Swaps in a minibinder against type-4 uracil-DNA glycosylase

The target is type-4 uracil-DNA glycosylase from Bacteria candidate phyla.

Target sequence: MGDGNPDADILFIGEAPGKKEDEQGKPFVGAAGKFLNEMLALIDLKREDIYITNIVKYRPPNNRDPEPDEKEAFLPYLAEQIAVIKPKLIVLLGRHSMESLIPGLKISQVHGEPKRYNGQVYLPLFHPAAALYNGGMRQTLIDDFMRIPTILEKIK

Starting binder: DEEEKEFLELVKAFNEFLRAKKEGKKEKLKKIYKKLKKLFKKLRNSGNYRGAVSDWEDIVEDKYE

Modelled complex:
């Protein structure tokens, strides 16, 4: 299950819900989600203006890491969501989201750099949770996020 | 709980790693790296922390050399 505007130009994809996200049935509602909302506001957007989801739609039992076959089971559903939304830009939040969608990249090397893969433009970014505990990473993620309007203008 | 305590320890070690890297302190960096490797192994599969931990692990491995 995702949240937001089904006609959005920007689709944000995380890997899997956390505890609060699972309990509320909405992605990115904890501290990481609050930070995401702050960054959206910096580029004059609200949650209502974008679409956001995770690859794995429900939290695995006992808080375990999603298994590869669980992720594979959700990929066709995610592909259908993308086909319906037809976003101009897909923002990949974190290493696991990036690795699931685009092969052969390292998040530390490509964050903030738009990538075209199979006809779709992606923007890998650090996961908002990774920025909550380090001011330098917070600023890095903000700087990367602020590039989104320019990136969108360049997509035809 | 024990996982949360280990995560907070990882936060401290990660921040120390970044500072030691910036300051060019190779022997301190080596010690912190060994500590980080152990903490990453414990936490990389945690559903609660995986998002942050995986990004930090990528950064540490990229920057250590």
């Amino acid at each position: 299950m995702g949240d937001g505007n089904p006609d959005a130009d920007i689709l944000f994809i995380g890997e899997a819900p956390g505890k609060k996200e699972d309990e509320q049935g909405k992605p990115f509602v904890g501290a990481a989600g609050k930070f995401l909302n702050e960054m959206l506001a910096l580029i004059d957007l609200k949650r209502e203006d974008i679409y956001i989801t995770n690859i794995v739609k429900y939290r695995p039992p006992n808080n375990r890491d999603p298994e590869p076959d669980e992720k594979e089971a959700f990929l066709p559903y995610l592909a259908e969501q993308i086909a319906v939304i037809k976003p101009k830009l897909i923002v990949l939040l974190g290493r696991h989201s990036m690795e699931s969608l685009i092969p052969g990249l390292k998040i530390s090397q490509v964050h903030g750099e738009p990538k075209r893969y199979n006809g779709q433009v992606y923007l890998p970014l650090f996961h908002p949770a990774a920025a909550l505990y380090n001011g330098g990473m917070r600023q890095t993620l903000i700087d990367d996020f602020m590039r989104i309007p320019t990136i969108l203008e360049k997509i035809k | 709980d024990e996982e949360e305590k280990e995560f907070l320890e990882l936060v401290k070690a990660f921040n120390e790693f970044l500072r030691a890297k910036k300051e060019g302190k190779k022997e301190k960096l080596k010690k912190i790296y060994k500590k980080l490797k152990k903490l990453f192994k414990k936490l990389r599969n945690s559903g609660n922390y995986r998002g942050a931990v995986s990004d930090w692990e990528d950064i540490v491995e990229d920057k250590y050399e």

All structures and binding effects here are computed, not measured.

1. The first candidate is F14M/G51S/S54D. Binder Phe14 packs on target Met137, Gly51 grazes target His127, and Ser54 rests on target Arg95 and His96. Predicted affinity decreases sharply, so the starting binder remains the working design. Asp54 gains a salt bridge to Arg95 but sits near the like-charged target Asp65, and Met14 keeps no steady contact. Those costs may outweigh the new bridge.

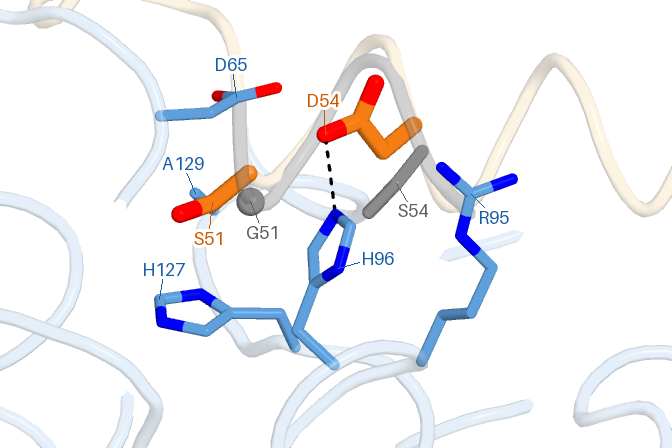
S54D and G51S near target Asp65, Arg95 and His127, with old side chains gray, new ones orange and target residues blue. The close-ups each come from a single predicted structure, whose polar contacts are dashed; only those that persist from model to model count as bonds in the text.

2. N48L/G51T/S54Q revisits Gly51 and Ser54 and adds Asn48, which brushes target Arg59 and Asn63. Predicted affinity decreases. Leu48 and Thr51 add packing, but Gln54 hardly reaches target Arg95 and His96, and binder Asp58 loses its hydrogen bonds to target Ile107 and Ser108. The larger side chains may shift the helix carrying Asp58.

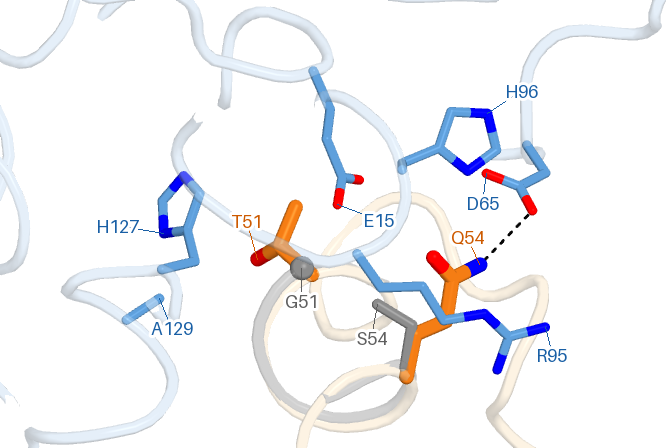
S54Q and G51T beside target Glu15, Arg95, His96 and His127.

3. Next is L18Q/G47Q/D55N. Leu18 skims target Asn134, Gly47 shares a backbone hydrogen bond with target Asn63, and Asp55 hydrogen-bonds to the backbone of target Arg95 and His127. Predicted affinity decreases steeply, and no reliable binding mode emerges. Backbone NH groups suit a carboxylate, so neutral Asn55 is a plausible cause.

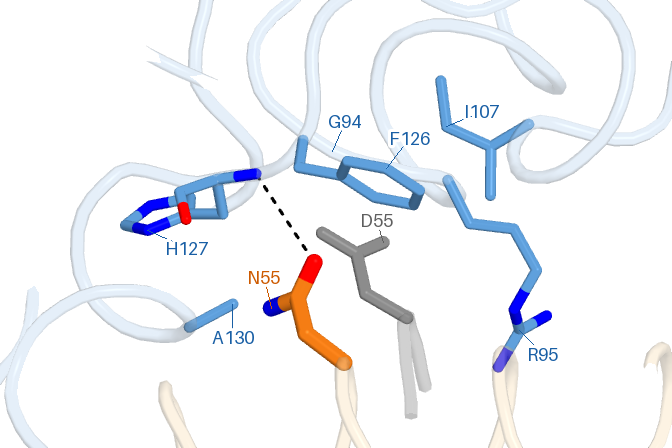
D55N among target Gly94, Arg95, Phe126 and His127.

4. In L18I/E57D/D58M, Leu18 and Glu57 have only glancing contacts, while Asp58 hydrogen-bonds to target Ser108 and the Ile107 backbone. The result is a large decrease in predicted affinity, with the binder's placement uncertain. Methionine is a poor hydrogen-bond acceptor, which may explain it.

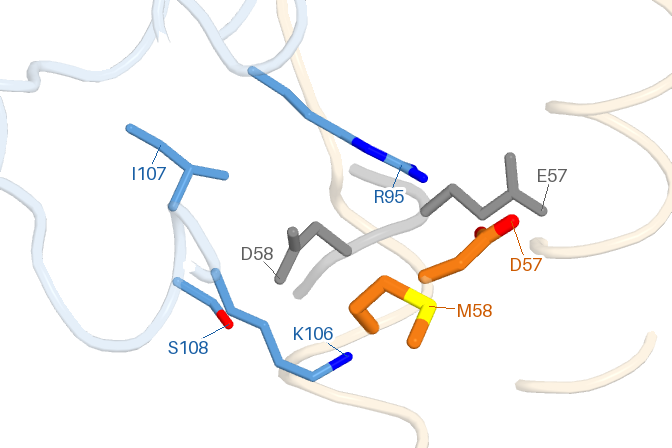
D58M and E57D, laid onto the earlier design's pose, near target Arg95, Ile107 and Ser108.

5. N15Q/R50F/I59Q spans the interface. Asn15 hydrogen-bonds to target Tyr133 and Asn134, Arg50 forms salt bridges with target Glu15 and Asp65, and Ile59 packs on target Phe126 and Met137. Predicted affinity decreases greatly, leaving no trustworthy pose. Removing a positive charge from an acidic site and making a hydrophobic contact polar could both contribute.

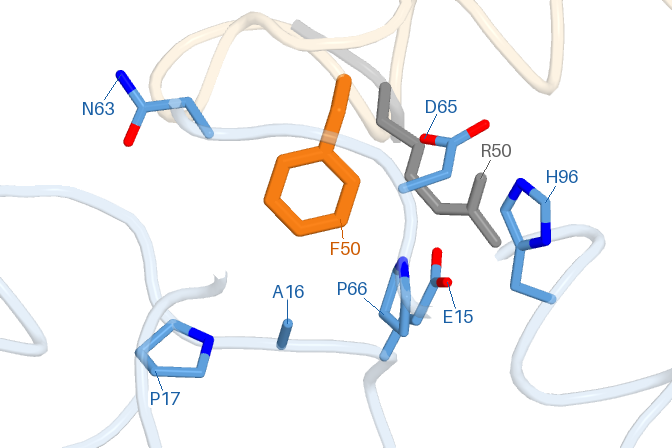
R50F near target Glu15, Asp65 and His96.

6. With F14S/D55Q/I59V, the swaps fall on Phe14 and Ile59, both against target Met137, and on the backbone-binding Asp55. Again predicted affinity decreases heavily and the pose is unresolved. The smaller side chains probably leave gaps, and glutamine lacks the charge of Asp55.

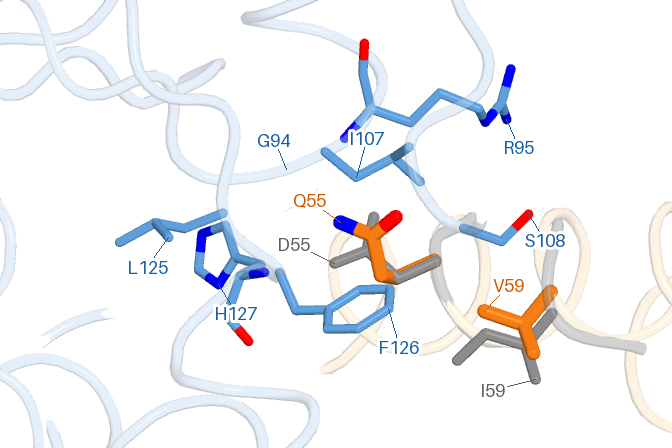
D55Q and I59V beside target Arg95, Phe126 and His127.

7. Candidate N45Y/R50K/G51R alters Asn45, whose backbone bonds to that of target Asp65, along with the salt-bridging Arg50 and the tiny Gly51. A large decrease in predicted affinity follows. Lys50 bridges only to Asp65, Arg51 takes over target Glu15, and Tyr45 has no steady partner. Both acids are still paired, so charge alone seems insufficient; arginine's packing and hydrogen bond at target His96 may matter too.

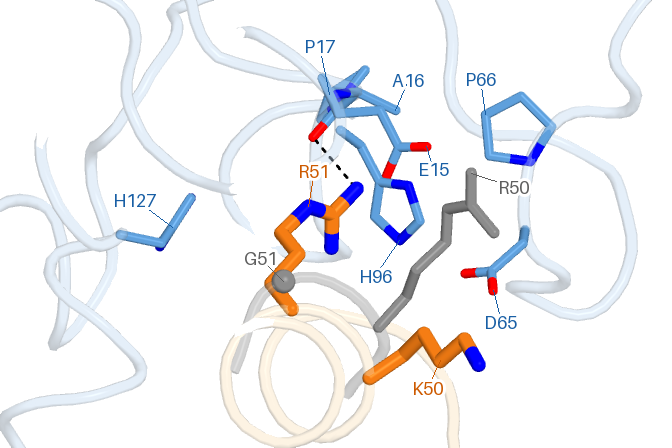
R50K and G51R near target Glu15, Asp65, His96 and His127.

8. R50Y/D55Y/D62A replaces Arg50 at the target's acidic pair, Asp55 at its backbone, and Asp62, which hydrogen-bonds to target Gln109. Predicted affinity decreases drastically, without a dependable pose. Bulky, neutral rings are probably poor substitutes at these polar sites.

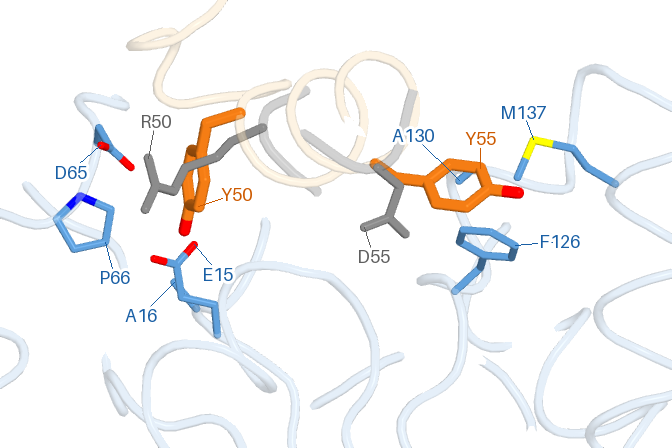
R50Y and D55Y, laid onto the earlier design's pose, near target Glu15, Asp65 and Phe126.

9. N15R/R50F/A52S takes in Asn15 and Arg50, with their polar contacts, and Ala52, which sits on target Ala129 and Ala130. Here predicted affinity decreases by a wide margin. Arg15 keeps the bond to target Tyr133 but not Asn134, and Ser52 bonds to the Ala129 backbone. Phe50 lies against target Glu15 and Asp65, probably covering them without balancing their charge.

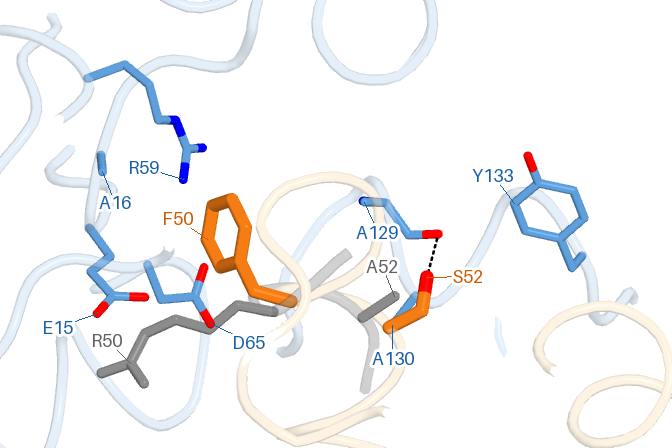
R50F and A52S beside target Glu15, Asp65, Ala129 and Ala130.

10. For V11D/S54W/I59T, the original contacts are Val11 on target Tyr133, Ser54 on target Arg95 and His96, and Ile59 on target Phe126 and Met137. Predicted affinity decreases substantially. Trp54 reaches target Glu15 and Asp65, while binder Arg50 stops packing on Asp65, and Thr59 trades its hydrophobic partners for target Ser108. New contacts, including a bond from Asp11 to target Asn134, apparently cannot offset this.

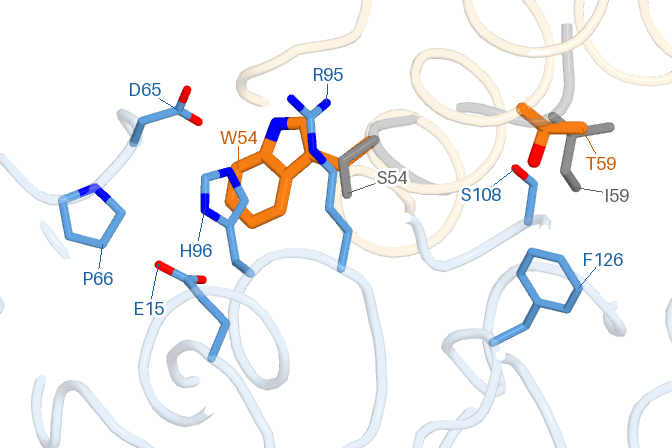
S54W and I59T near target Asp65, His96, Ser108 and Phe126.

11. N45H/W56Y/D58E involves Asn45 at target Asp65, Trp56 on target Ala130, Tyr133 and Met137, and Asp58 at target Ile107 and Ser108. Predicted affinity increases, and this becomes the working design. His45 packs on target Arg64. Tyr56 keeps Ala130 and Met137 and adds a hydrogen bond to target Asn134. Glu58 bonds to the Ile107 and Ser108 backbone and forms a salt bridge with target Arg95, despite the nearby target Glu99. Binder Glu4 also picks up Tyr133. Glutamate's longer reach likely helps, though no swap can be credited alone.

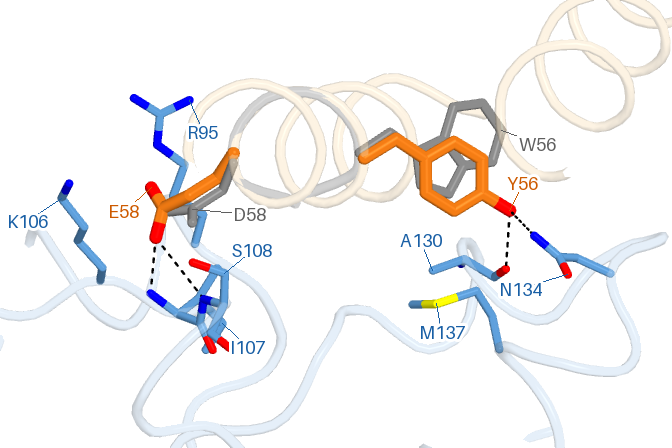
D58E and W56Y beside target Arg95, Ile107, Ser108, Ala130 and Asn134.

12. Y49L/A52L/E58D acts on Tyr49, which packs on target Leu132, Ala52 on the target's alanine pair, and the newly placed Glu58. Predicted affinity decreases strongly. Leu49 has no steady contact, Asp58 keeps the salt bridge to target Arg95 but leaves target Lys106, and binder Glu4 and Phe7 lose contacts. The starting binder also has Asp58, so the lost ring or the bulkier Leu52 probably shares the blame.

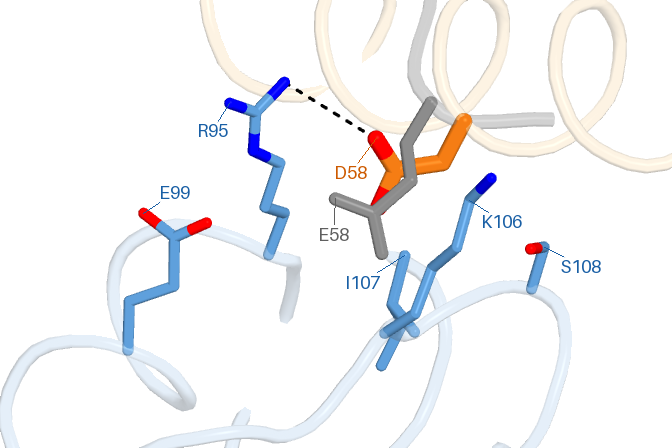
E58D near target Arg95, Lys106, Ile107 and Ser108.

13. In F14H/R50Y/E58Y, the outgoing residues are Phe14 on target Met137 and the salt-bridging Arg50 and Glu58. The decrease in predicted affinity is large. His14 leaves Met137, Tyr50 contacts only target His96, and Tyr58 retains packing without the salt bridge or hydrogen bonds. Packing alone seems a poor exchange for paired charges.

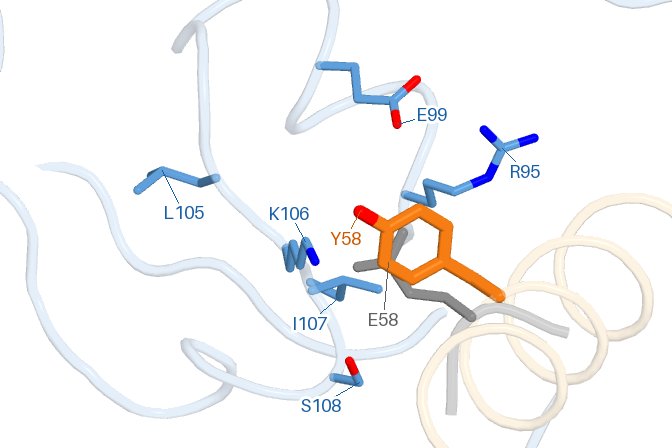
E58Y beside target Arg95, Lys106 and Ile107.

14. N15T/R50P/E58D changes Asn15, bonded to target Asn134, and again Arg50 and Glu58. Predicted affinity decreases severely. Thr15 loses steady contact, Pro50 makes only a backbone bond to target His127, and Asp58 bonds to target Ser108 but no longer bridges to target Arg95. The missing salt bridges are a likely cause.

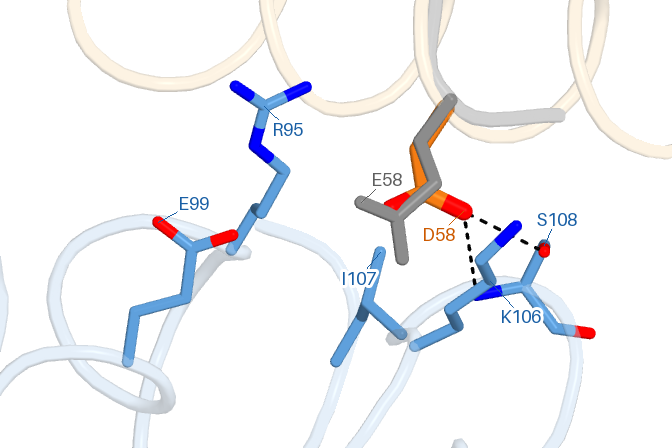
E58D among target Arg95, Glu99, Ile107 and Ser108.

15. R50V/E58R/I59F combines swaps at Arg50, facing target Glu15 and Asp65, Glu58, facing target Arg95, and Ile59, on target Phe126 and Met137. Predicted affinity decreases sharply, and no convincing complex forms. Arg58 would bring positive charge toward target Arg95 and Lys106, while Val50 would leave the acids unpaired.

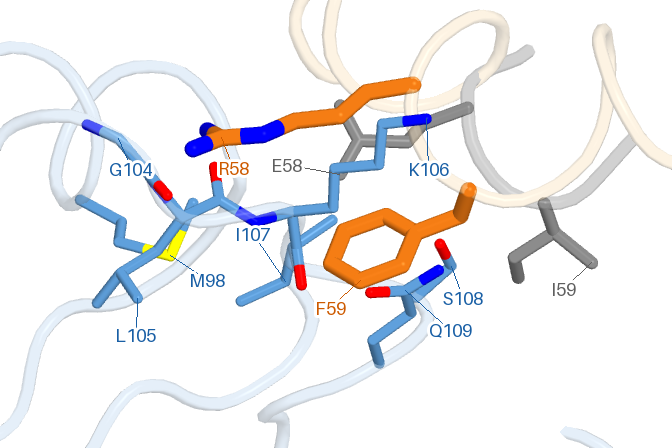
E58R and I59F, laid onto the earlier design's pose, near target Lys106, Ile107 and Ser108.

16. V11Y/Y49M/I59V concerns packing residues: Val11, now on target Asn134, Tyr49 on target Leu132, and Ile59 on target Phe126 and Met137. There is a steep decrease in predicted affinity, and the pose is uncertain. The fit may depend on side-chain shape, but no contacts are available to identify the cause.

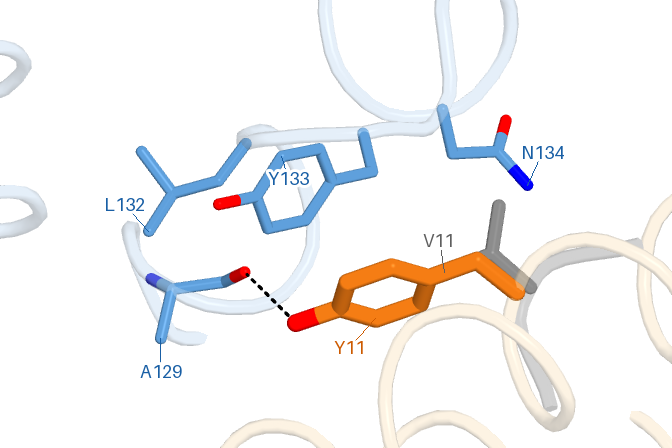
V11Y beside target Leu132, Tyr133 and Asn134.

17. In L8K/G47P/S54A, Leu8 packs on target Tyr133, Gly47 now only brushes target Gly18, Arg59 and Asn63, and Ser54 hydrogen-bonds to target His96. Predicted affinity increases, and these swaps join the working design. Lys8 still packs on Tyr133, Pro47 settles against the residues glycine brushed, and Ala54 packs on target Arg95 and His96. Binder His45 and Asn48 gain hydrogen bonds to target Asp65 and the Lys19 backbone, respectively. Proline may stiffen the loop and alanine favors a helix, though their effects cannot be separated.

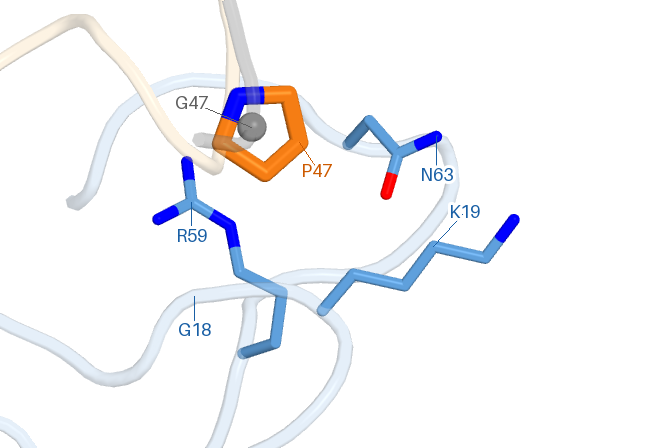
G47P near target Gly18, Lys19, Arg59 and Asn63.

18. V11S/P47L/A54I alters Val11 on target Asn134, Pro47 on target Gly18, Arg59 and Asn63, and Ala54 on target Arg95 and His96. Predicted affinity decreases, so the working design stands. Ser11 gains hydrogen bonds, but Leu47 loses Gly18, and binder Arg50 stops packing on His96. A looser loop or crowding by Ile54 could be responsible.

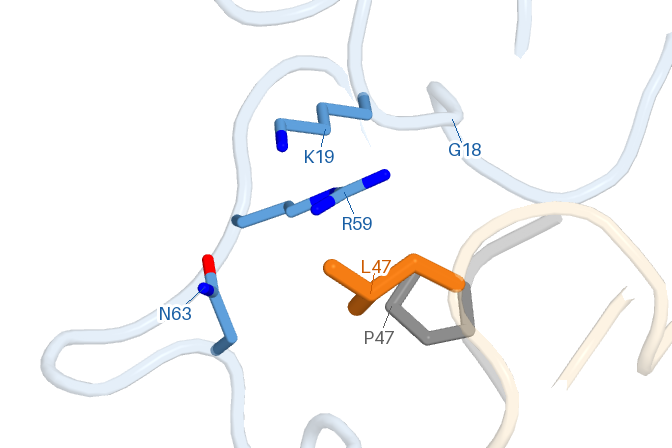
P47L beside target Gly18, Arg59 and Asn63.

The best design overall is candidate 17, carrying L8K/N45H/G47P/S54A/W56Y/D58E. Its predicted affinity is far above that of the starting binder, and its interface is modelled with confidence.

Final binder: DEEEKEFKELVKAFNEFLRAKKEGKKEKLKKIYKKLKKLFKKLRHSPNYRGAVADYEEIVEDKYE

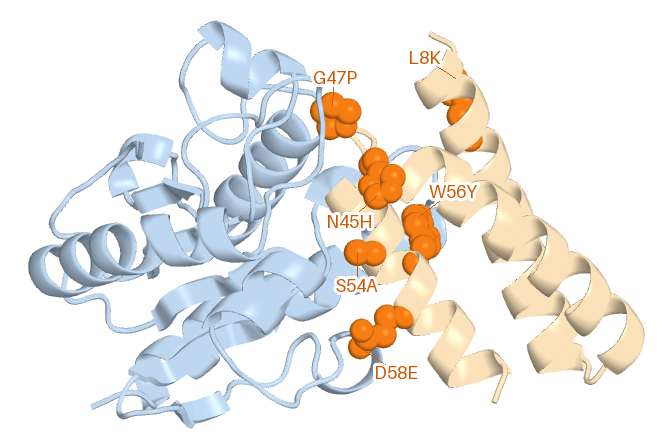
The final complex, with the target pale blue, the binder pale orange and the side chains that differ from the start as orange spheres.

Because every candidate combines swaps, preferences at single positions are inferences. The predictions favor a binder with well-placed charges: Arg50 for target Glu15 and Asp65, Asp55 for the backbone of target Arg95 and His127, and an acid at 58, preferably glutamate, for target Arg95, Ile107 and Ser108.

Around these, they favor hydrophobic Phe14 and Ile59 on target Met137, with Ile59 also covering target Phe126, and Asn15 and Tyr56 as hydrogen-bond partners for target Asn134. The binder's loop does best with His45, Pro47 and Tyr49, and its helical positions 51, 52 and 54 appear to need small side chains such as glycine or alanine.

The changes to avoid are replacing Arg50, neutralizing Asp55, removing the negative charge at 58, altering Phe14 or Ile59, and adding bulk at 51, 52 or 54. Every candidate containing one of these decreases predicted affinity, even when it makes new contacts.